Designing a helical minibinder for a plant pentatricopeptide repeat protein

How does a small protein hold on to a surface that is mostly greasy but dotted with polar groups? That was the problem posed by a pentatricopeptide repeat-containing protein from Cardamine amara subsp. amara. The site was largely helical, with aromatic and aliphatic side chains lying beside serines, threonines and an aspartate. Burying nonpolar surface generally helps a complex form, while burying a polar group without a partner carries a cost.

The structures here were modeled rather than measured, so every effect on binding is a prediction.

Target sequence: MRESGLEPDSATFVSVLSAFAQTGAISLGSWVHQYIVCEGIDLNVKLGTALINLYSRCGDVGKAREVFDKMKETNVAAWTAMISAYGTHGYGKEASITF

Starting binder, 84 residues: MSSKDREESIKKLEELFEELKEEFIRIAKRGKIDPKEAVKFLLRSAAELDRIVEEDEEEDEELGEVYQKLLIMMTILIMRVLDQ

This is the structural model for those sequences.
Amino acid sequence: MRESGLEPDSATFVSVLSAFAQTGAISLGSWVHQYIVCEGIDLNVKLGTALINLYSRCGDVGKAREVFDKMKETNVAAWTAMISAYGTHGYGKEASITF
Amino acid sequence: MSSKDREESIKKLEELFEELKEEFIRIAKRGKIDPKEAVKFLLRSAAELDRIVEEDEEEDEELGEVYQKLLIMMTILIMRVLDQ
Repeated sequence: MRESGLEPDSATFVSVLSAFAQTGAISLGSWVHQYIVCEGIDLNVKLGTALINLYSRCGDVGKAREVFDKMKETNVAAWTAMISAYGTHGYGKEASITF
Repeated sequence: MSSKDREESIKKLEELFEELKEEFIRIAKRGKIDPKEAVKFLLRSAAELDRIVEEDEEEDEELGEVYQKLLIMMTILIMRVLDQ
């Protein structure tokens, strides 16, 4: 019988989401996002940034923005991820609408 | 640290990864796996692999790179199984 101490932590989610972003496994990443919400796991800067990058890769800039808007704290990494999301998908990549 | 300790940790990671890969393949051969169960398997696998990284060298860049590469490989395997 496995102990509950084997539960994934925030760093594990970030690493898995990074792998999903790199491989294009966007559907799996969306499921992990739903899992995070259902389990009540706080969306810290690292986790939020990983989700923003994931949704950017699938071209869903709208969901990336929703994640950004729900983050309690943001920093340069989160802002950079959103700017990259807009630039990668041609959404005013002159940064006219990045914030 | 010493290259011997790093090599041992990498070997542990690779051995555990192969066990996890074989387990997933066995599950996949039994029937259809829904994406929810595949993600749960990956999350648990990542947590198990990460404990090896945390035990030996918190700041070892090479060990961390191996860990991430193995997660990518597992993700690719899972994607292929879910696609058929």

The binder met the target with its second and third helices. A script chose the edits, all in the binder, and each trial was compared with the best design so far, called the parent.

Trial 1. The edits were p.Lys36Val, p.Val39Ala and p.Glu48Phe, all in helix 2. Lys36 had rested against target Trp31, Val39 against Leu28 and Trp31, and Glu48 had grazed Arg2. Under these edits, predicted binding was far worse. The model could not place the variant reliably, and the three effects could not be separated.

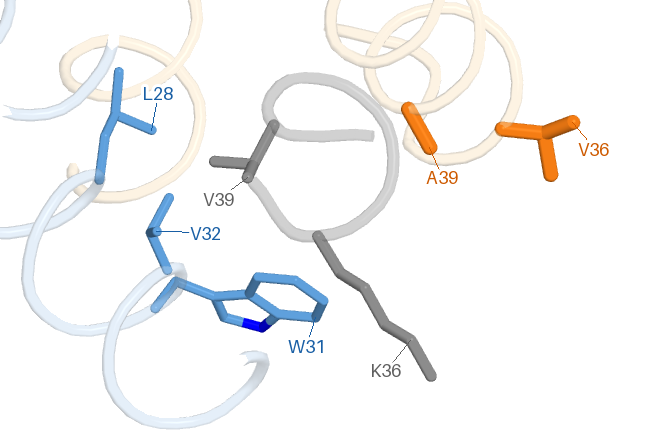
The p.Val39Ala and p.Lys36Val variant laid onto the parent's pose near Leu28, Trp31 and Val32, with old side chains gray, new ones orange and target residues blue. In every panel, a dashed line is a polar contact in that particular model; the description keeps to bonds found in a majority of the models.

Trial 2. This variant combined p.Leu42Lys, p.Arg44His and p.Gln68Thr. Leu42 had covered target Val16 and Phe20, Arg44 had brushed Arg2, and Gln68 had hydrogen-bonded to the backbone of Ser15. One would expect it to bind much more weakly than the parent. No dependable complex emerged. Lysine may have brought a charge onto a greasy patch, and threonine may have been too short to reach the backbone.

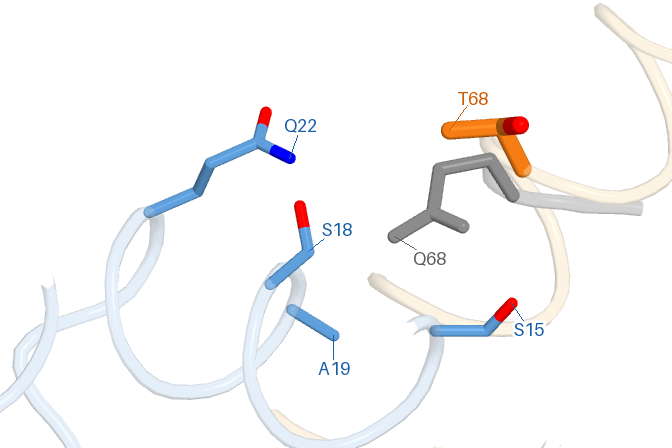
The p.Gln68Thr variant laid onto the parent's pose near target Ser15, Ser18, Ala19 and Gln22.

Trial 3. Next came p.Val39Gly, p.Leu42Tyr and p.Arg44Lys, replacing the side chains that met target Leu28 and Trp31, Val16 and Phe20, and, faintly, Arg2. The variant probably bound far less strongly, according to the model. Its position on the target was uncertain. Tyrosine's rigid ring and hydroxyl may have fitted poorly where leucine had been, though it was not tested alone.

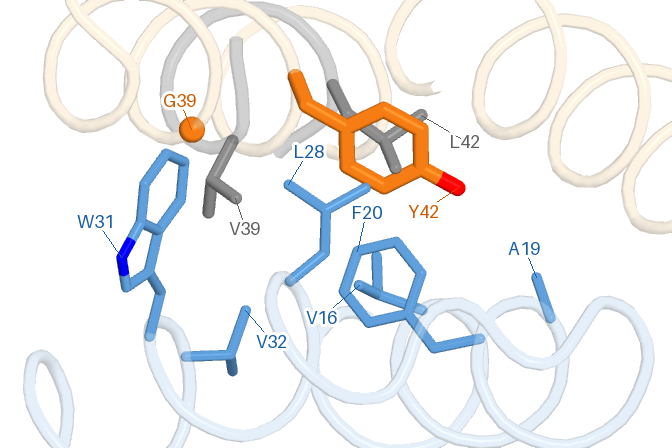
The sites of p.Leu42Tyr and p.Val39Gly, with target Val16, Phe20, Leu28 and Trp31.

Trial 4. The single edit p.Leu43Asn changed a helix 2 residue nestled among target Phe13, Val16 and Tyr35. The predicted direction of binding was steeply downward. The binder adopted a different pose, in which Asn43 only skimmed target Trp79. Asparagine is close to leucine in size but polar, so the original patch probably needed a hydrophobic partner.

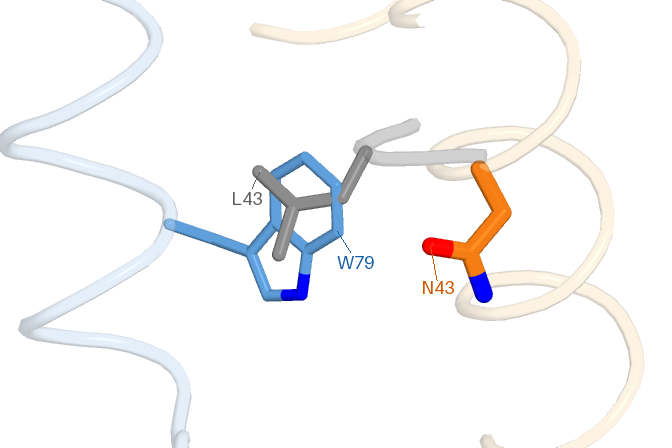
The site of p.Leu43Asn beside target Trp79, with the old binder laid onto the new pose.

Trial 5. Another lone edit, p.Ala46Met, enlarged a helix 2 residue that had lightly touched target Thr12 and Val16. Were the binder to take it on, the predicted result would be a large loss of binding. The model found no convincing arrangement. Alanine's slight contact may have marked a tight space with no room for a longer side chain.

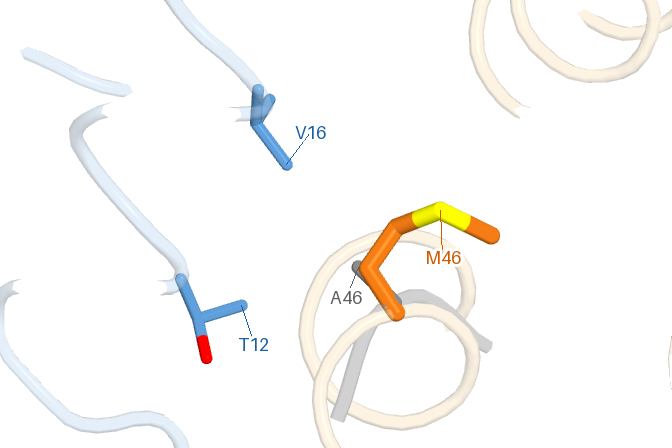
The site of p.Ala46Met, with target Thr12 and Val16.

Trial 6. In helix 3, p.Met79Gln replaced a methionine lying against Ala25 in a target loop. Under this edit, predicted binding was better, and the variant became the parent. Gln79 kept the Ala25 contact, and binder Val39 gained one with target Val32. An amide of similar length may have suited this loop, but no new hydrogen bond appeared to explain the gain.

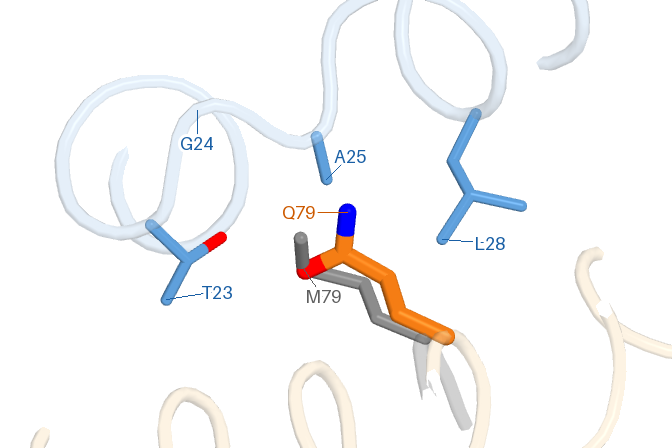
The site of p.Met79Gln, with target Thr23, Gly24, Ala25 and Leu28.

Trial 7. The edits were p.Lys11Arg, p.Leu71Ala and p.Ile72Val. Lys11, in helix 1, had no lasting target contact. Leu71 had lain over target Ser15 and Val16, and Ile72 over Ala19, Gln22 and Thr23. One would expect this variant to bind far more weakly. Arg11 stayed clear of the target, Ala71 just reached Ala19, and Val72 retained only Ala19. Shortening two neighbors probably left helix 3 with too little surface to bury.

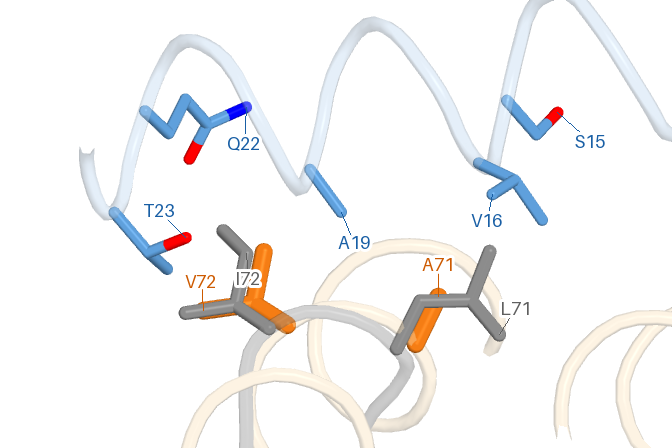
The sites of p.Ile72Val and p.Leu71Ala, with target Ser15, Val16, Ala19, Gln22 and Thr23.

Trial 8. This trial joined p.Arg51Leu, p.Glu54Ser and p.Leu71Phe. Arg51 had leaned on target Leu6, Glu54 had sat near the similarly charged Asp9, and Leu71 had met Ser15 and Val16. Going by the model, the variant probably bound much less strongly. Leu51 and Phe71 kept their partners and Ser54 had none, but binder Gln68 lost its hydrogen bond and Ile76 its contact with target Thr23. The bulky ring may have nudged helix 3 out of place.

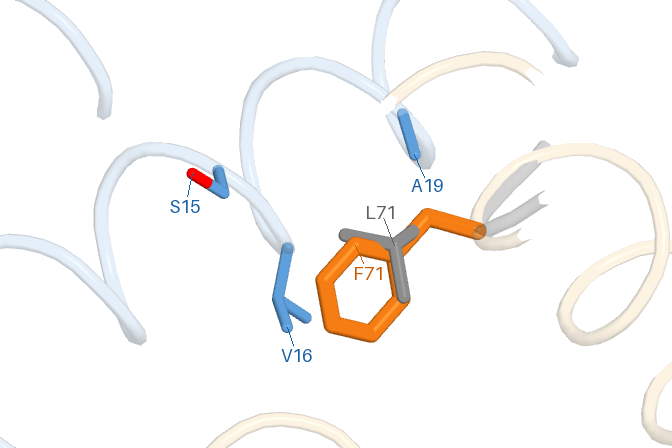
The site of p.Leu71Phe, with target Ser15, Val16 and Ala19.

Trial 9. The edits were p.Glu48Thr, p.Thr75Asn and p.Gln79Ala. Glu48 had grazed target Leu6, Thr75 had pressed against Phe20 and Thr23, and Gln79 against Ala25. Predicted binding moved sharply downward, and no trustworthy pose was found. Asparagine lacks threonine's methyl group, which may have mattered beside Phe20, while alanine may have fallen short of the loop.

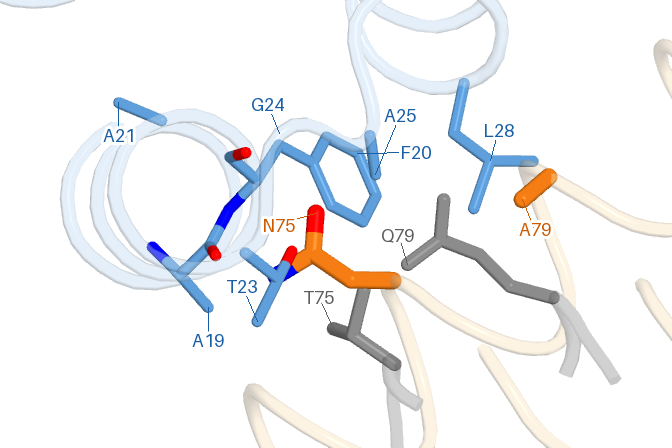
The p.Thr75Asn and p.Gln79Ala variant laid onto the parent's pose near target Phe20, Thr23 and Ala25.

Trial 10. Three leucines changed through p.Leu43Met, p.Leu71Met and p.Leu82Trp. Leu43 had touched target Phe13, Val16 and Tyr35, Leu71 had touched Ser15 and Val16, and Leu82 had brushed Leu28. Adopting these edits would bring a severe predicted loss of binding. The variant could not be docked with confidence. All three replacements were hydrophobic, which suggested that shape also mattered in at least one spot.

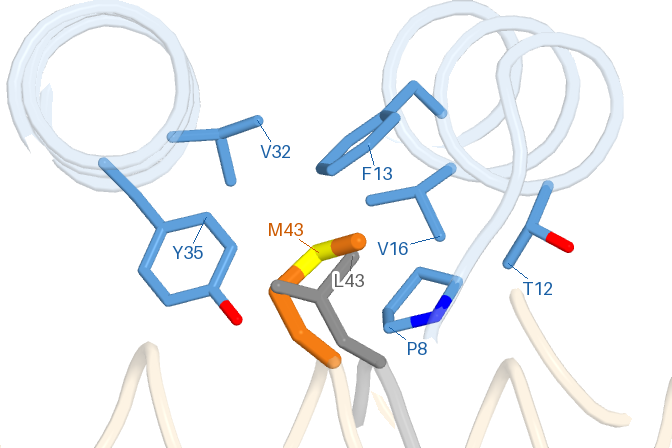
The site of p.Leu43Met, with target Phe13, Val16, Val32 and Tyr35.

Trial 11. This set comprised p.Lys36Glu, p.Met74Leu and the reversion p.Gln79Met. Lys36 had met target Trp31 and Gln79 had met Ala25, while Met74 had no regular partner. Under these edits, predicted binding was essentially unaffected, and the parent stayed. Each position kept its previous contacts, or lack of them. Charge at 36 apparently mattered little. Either glutamine's advantage at 79 was modest or the other edits offset its removal.

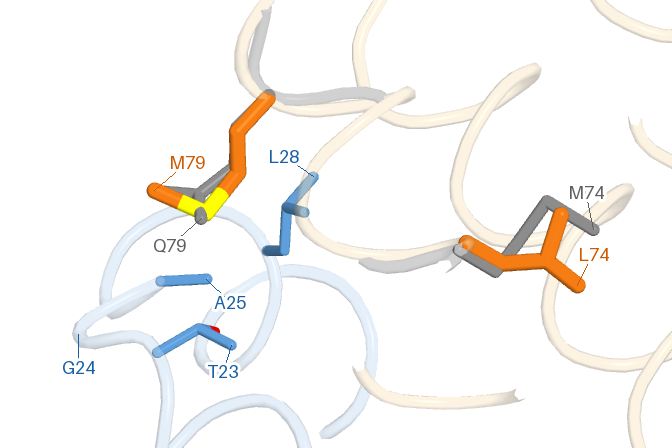
The sites of p.Gln79Met and p.Met74Leu, with target Thr23, Gly24, Ala25 and Leu28.

Trial 12. Three methionines arrived as p.Ser3Met, p.Lys40Met and p.Leu42Met. Of the old residues, only Leu42 had steadily touched the target, at Val16 and Phe20. One would expect this variant to bind more tightly, and it became the parent. Met3 stayed off the target, Met40 reached Tyr35, and Met42 kept both partners. Binder Leu82 settled onto Leu28, while Ile72 lost Gln22 and Ile76 loosened from Thr23. Flexible nonpolar chains may have complemented the aromatic rings, though no edit could be credited alone.

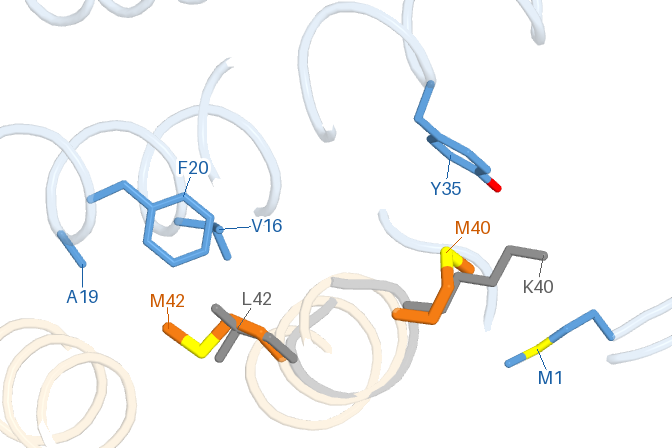
The sites of p.Leu42Met and p.Lys40Met, with target Val16, Phe20 and Tyr35.

Trial 13. Helix 3 received p.Gln68Lys, p.Leu71Phe and p.Gln79Asn. Gln68 had hydrogen-bonded to the backbone of target Ser15, Leu71 had rested on that same serine, and Gln79 on Ala25. The modeled variant probably bound far less strongly. It had no well-defined pose. As in trial 8, phenylalanine may have crowded position 71, and lysine may have been a poor substitute for the neutral amide at 68.

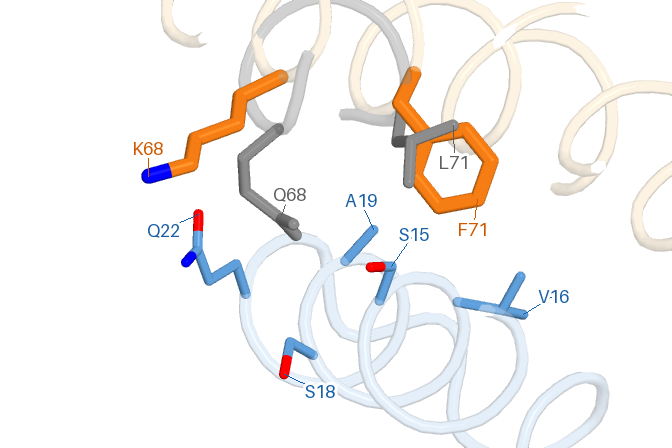
The sites of p.Leu71Phe and p.Gln68Lys, with target Ser15, Val16, Ser18 and Ala19.

Trial 14. The edits were p.Arg51Phe, p.Gln68Leu and p.Ile78Tyr. Arg51 had skimmed target Gly5 and Leu6, Gln68 had held the Ser15 backbone, and Ile78 had grazed Leu28. The predicted trend in binding was strongly downward, with no reliable placement. A leucine side chain cannot form Gln68's hydrogen bond, which was one plausible cause, but the two new rings could also have interfered.

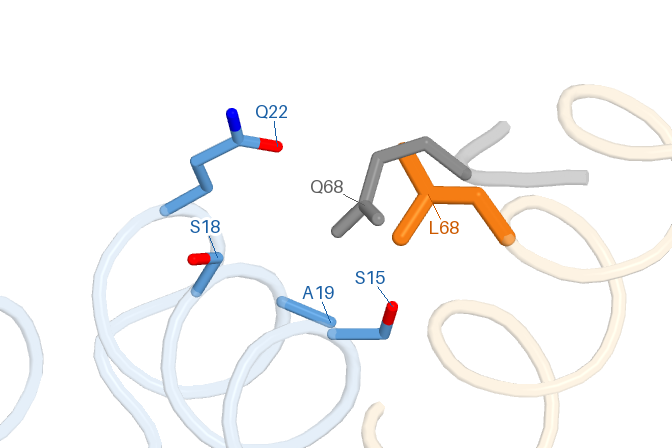
The site of p.Gln68Leu, with target Ser15, Ser18, Ala19 and Gln22.

Trial 15. On its own, p.Val39Met lengthened a side chain that had touched target Leu28, Trp31 and Val32. Were the binder to take it on, the predicted result would be no real change in binding, so the parent was kept. Met39 held Trp31 and Val32 and traded Leu28 for Tyr35, apparently an even exchange of hydrophobic surface.

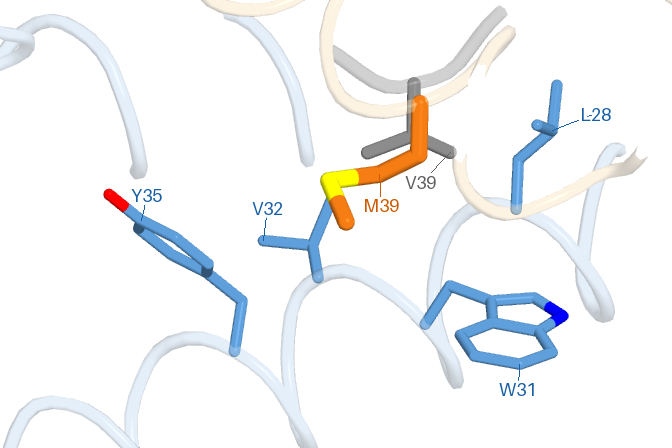
The site of p.Val39Met, with target Leu28, Trp31, Val32 and Tyr35.

Trial 16. This variant carried p.Tyr67Trp, p.Ile72Tyr and p.Ile76Asn. Tyr67 had lain against target Ser15, Ile72 against Ala19 and Thr23, and Ile76 had brushed Thr23. Under these edits, predicted binding was worse. All three positions kept those contacts and Tyr72 added Gln22, but binder Gln68 lost its hydrogen bond. Larger rings on either side may have displaced it.

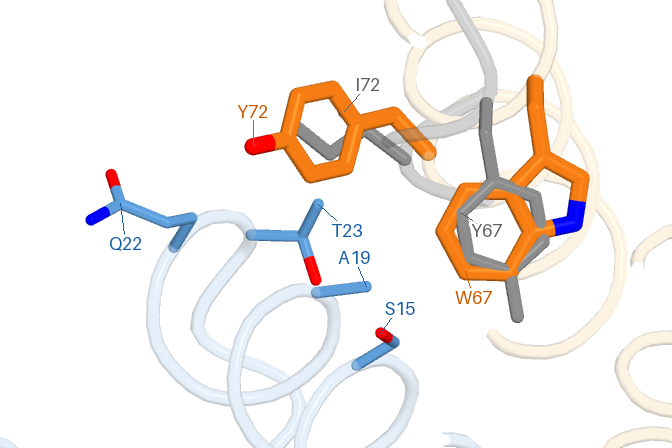
The sites of p.Ile72Tyr and p.Tyr67Trp, with target Ser15, Ala19, Gln22 and Thr23.

Trial 17. The edits were p.Asp5Glu, p.Lys36Pro and p.Val39Gly. Asp5 had no steady partner, Lys36 had met target Trp31, and Val39 had met Leu28, Trp31 and Val32. One would expect the variant to bind about as tightly as the parent, which was retained. Glu5 made no lasting contact, Pro36 kept Trp31, and Gly39 only grazed Leu28 and Trp31. Binder Pro35 lost Trp31, but Met40 gained it, Leu43 gained Val32 and Ile72 regained Gln22. Neighbors seemed to compensate, suggesting that glycine alone did not explain trial 3.

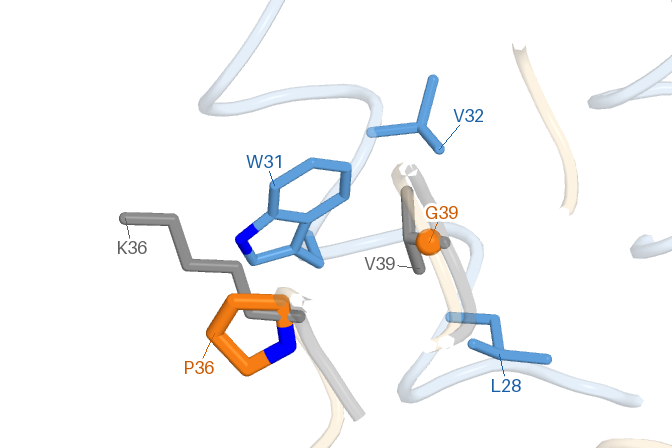
The sites of p.Val39Gly and p.Lys36Pro, with target Leu28, Trp31 and Val32.

Trial 18. Helix 2 received p.Pro35Ile, p.Asp50Arg and p.Glu54Asn. Pro35 had touched target Trp31, while Asp50 and Glu54 had both sat near the negative charge of Asp9. By prediction, the variant probably bound more strongly, and it became the parent. Ile35 spanned Ser27, Leu28 and Trp31, Arg50 lay against Ala11 and hydrogen-bonded to Ser15, and Asn54 had no steady contact. Binder Leu71 and Ile78 also engaged target Val16 and Leu28, respectively. Broader packing, the new bond and relief of repulsion may all have contributed.

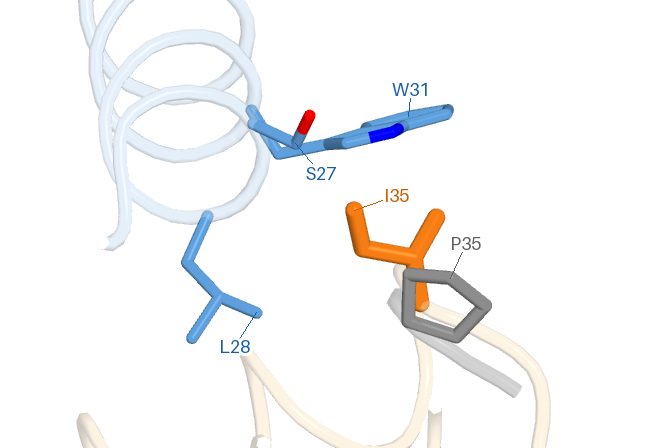
The site of p.Pro35Ile, with target Ser27, Leu28 and Trp31.

That variant was the best overall, with a confidently modeled interface and far better predicted binding than the start. It carried p.Ser3Met, p.Pro35Ile, p.Lys40Met, p.Leu42Met, p.Asp50Arg, p.Glu54Asn and p.Met79Gln.

Final binder: MSMKDREESIKKLEELFEELKEEFIRIAKRGKIDIKEAVMFMLRSAAELRRIVNEDEEEDEELGEVYQKLLIMMTILIQRVLDQ

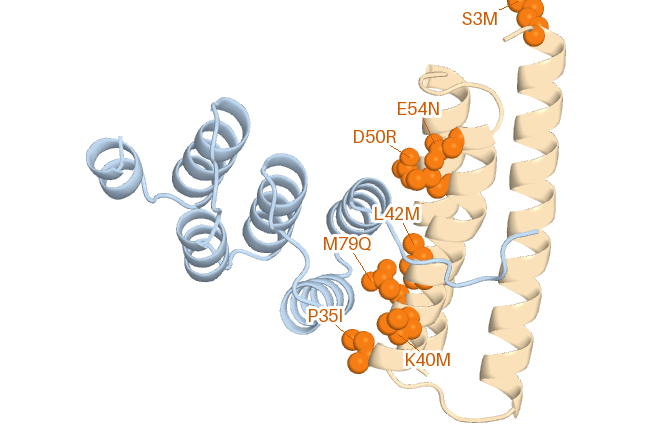
The whole final complex, with the target pale blue, the binder pale orange and side chains that differ from the start as orange spheres.

For this target, the predictions favored a closely fitted hydrophobic core. On binder helix 2, that meant Leu43 against target Phe13, Val16 and Tyr35, a nonpolar chain such as Met42 against Val16 and Phe20, and a small residue at 46. Ile35 and Met40 extended the coverage over target Trp31 and Tyr35, while binder positions 36 and 39 accepted quite different side chains in some combinations. On helix 3, the favored set was Leu71, Ile72 and Thr75 along the target stretch from Ser15 to Thr23, with Gln79 beside Ala25.

Among polar groups, the predictions favored binder Gln68 bonded to the backbone of target Ser15, and Arg50 with Asn54 in place of two acids near Asp9. They argued most directly against asparagine at binder position 43 and added bulk at 46. On the weaker evidence of combined edits, they also disfavored a charge or ring at 42, replacing Leu71, and anything that cost Gln68 its hydrogen bond.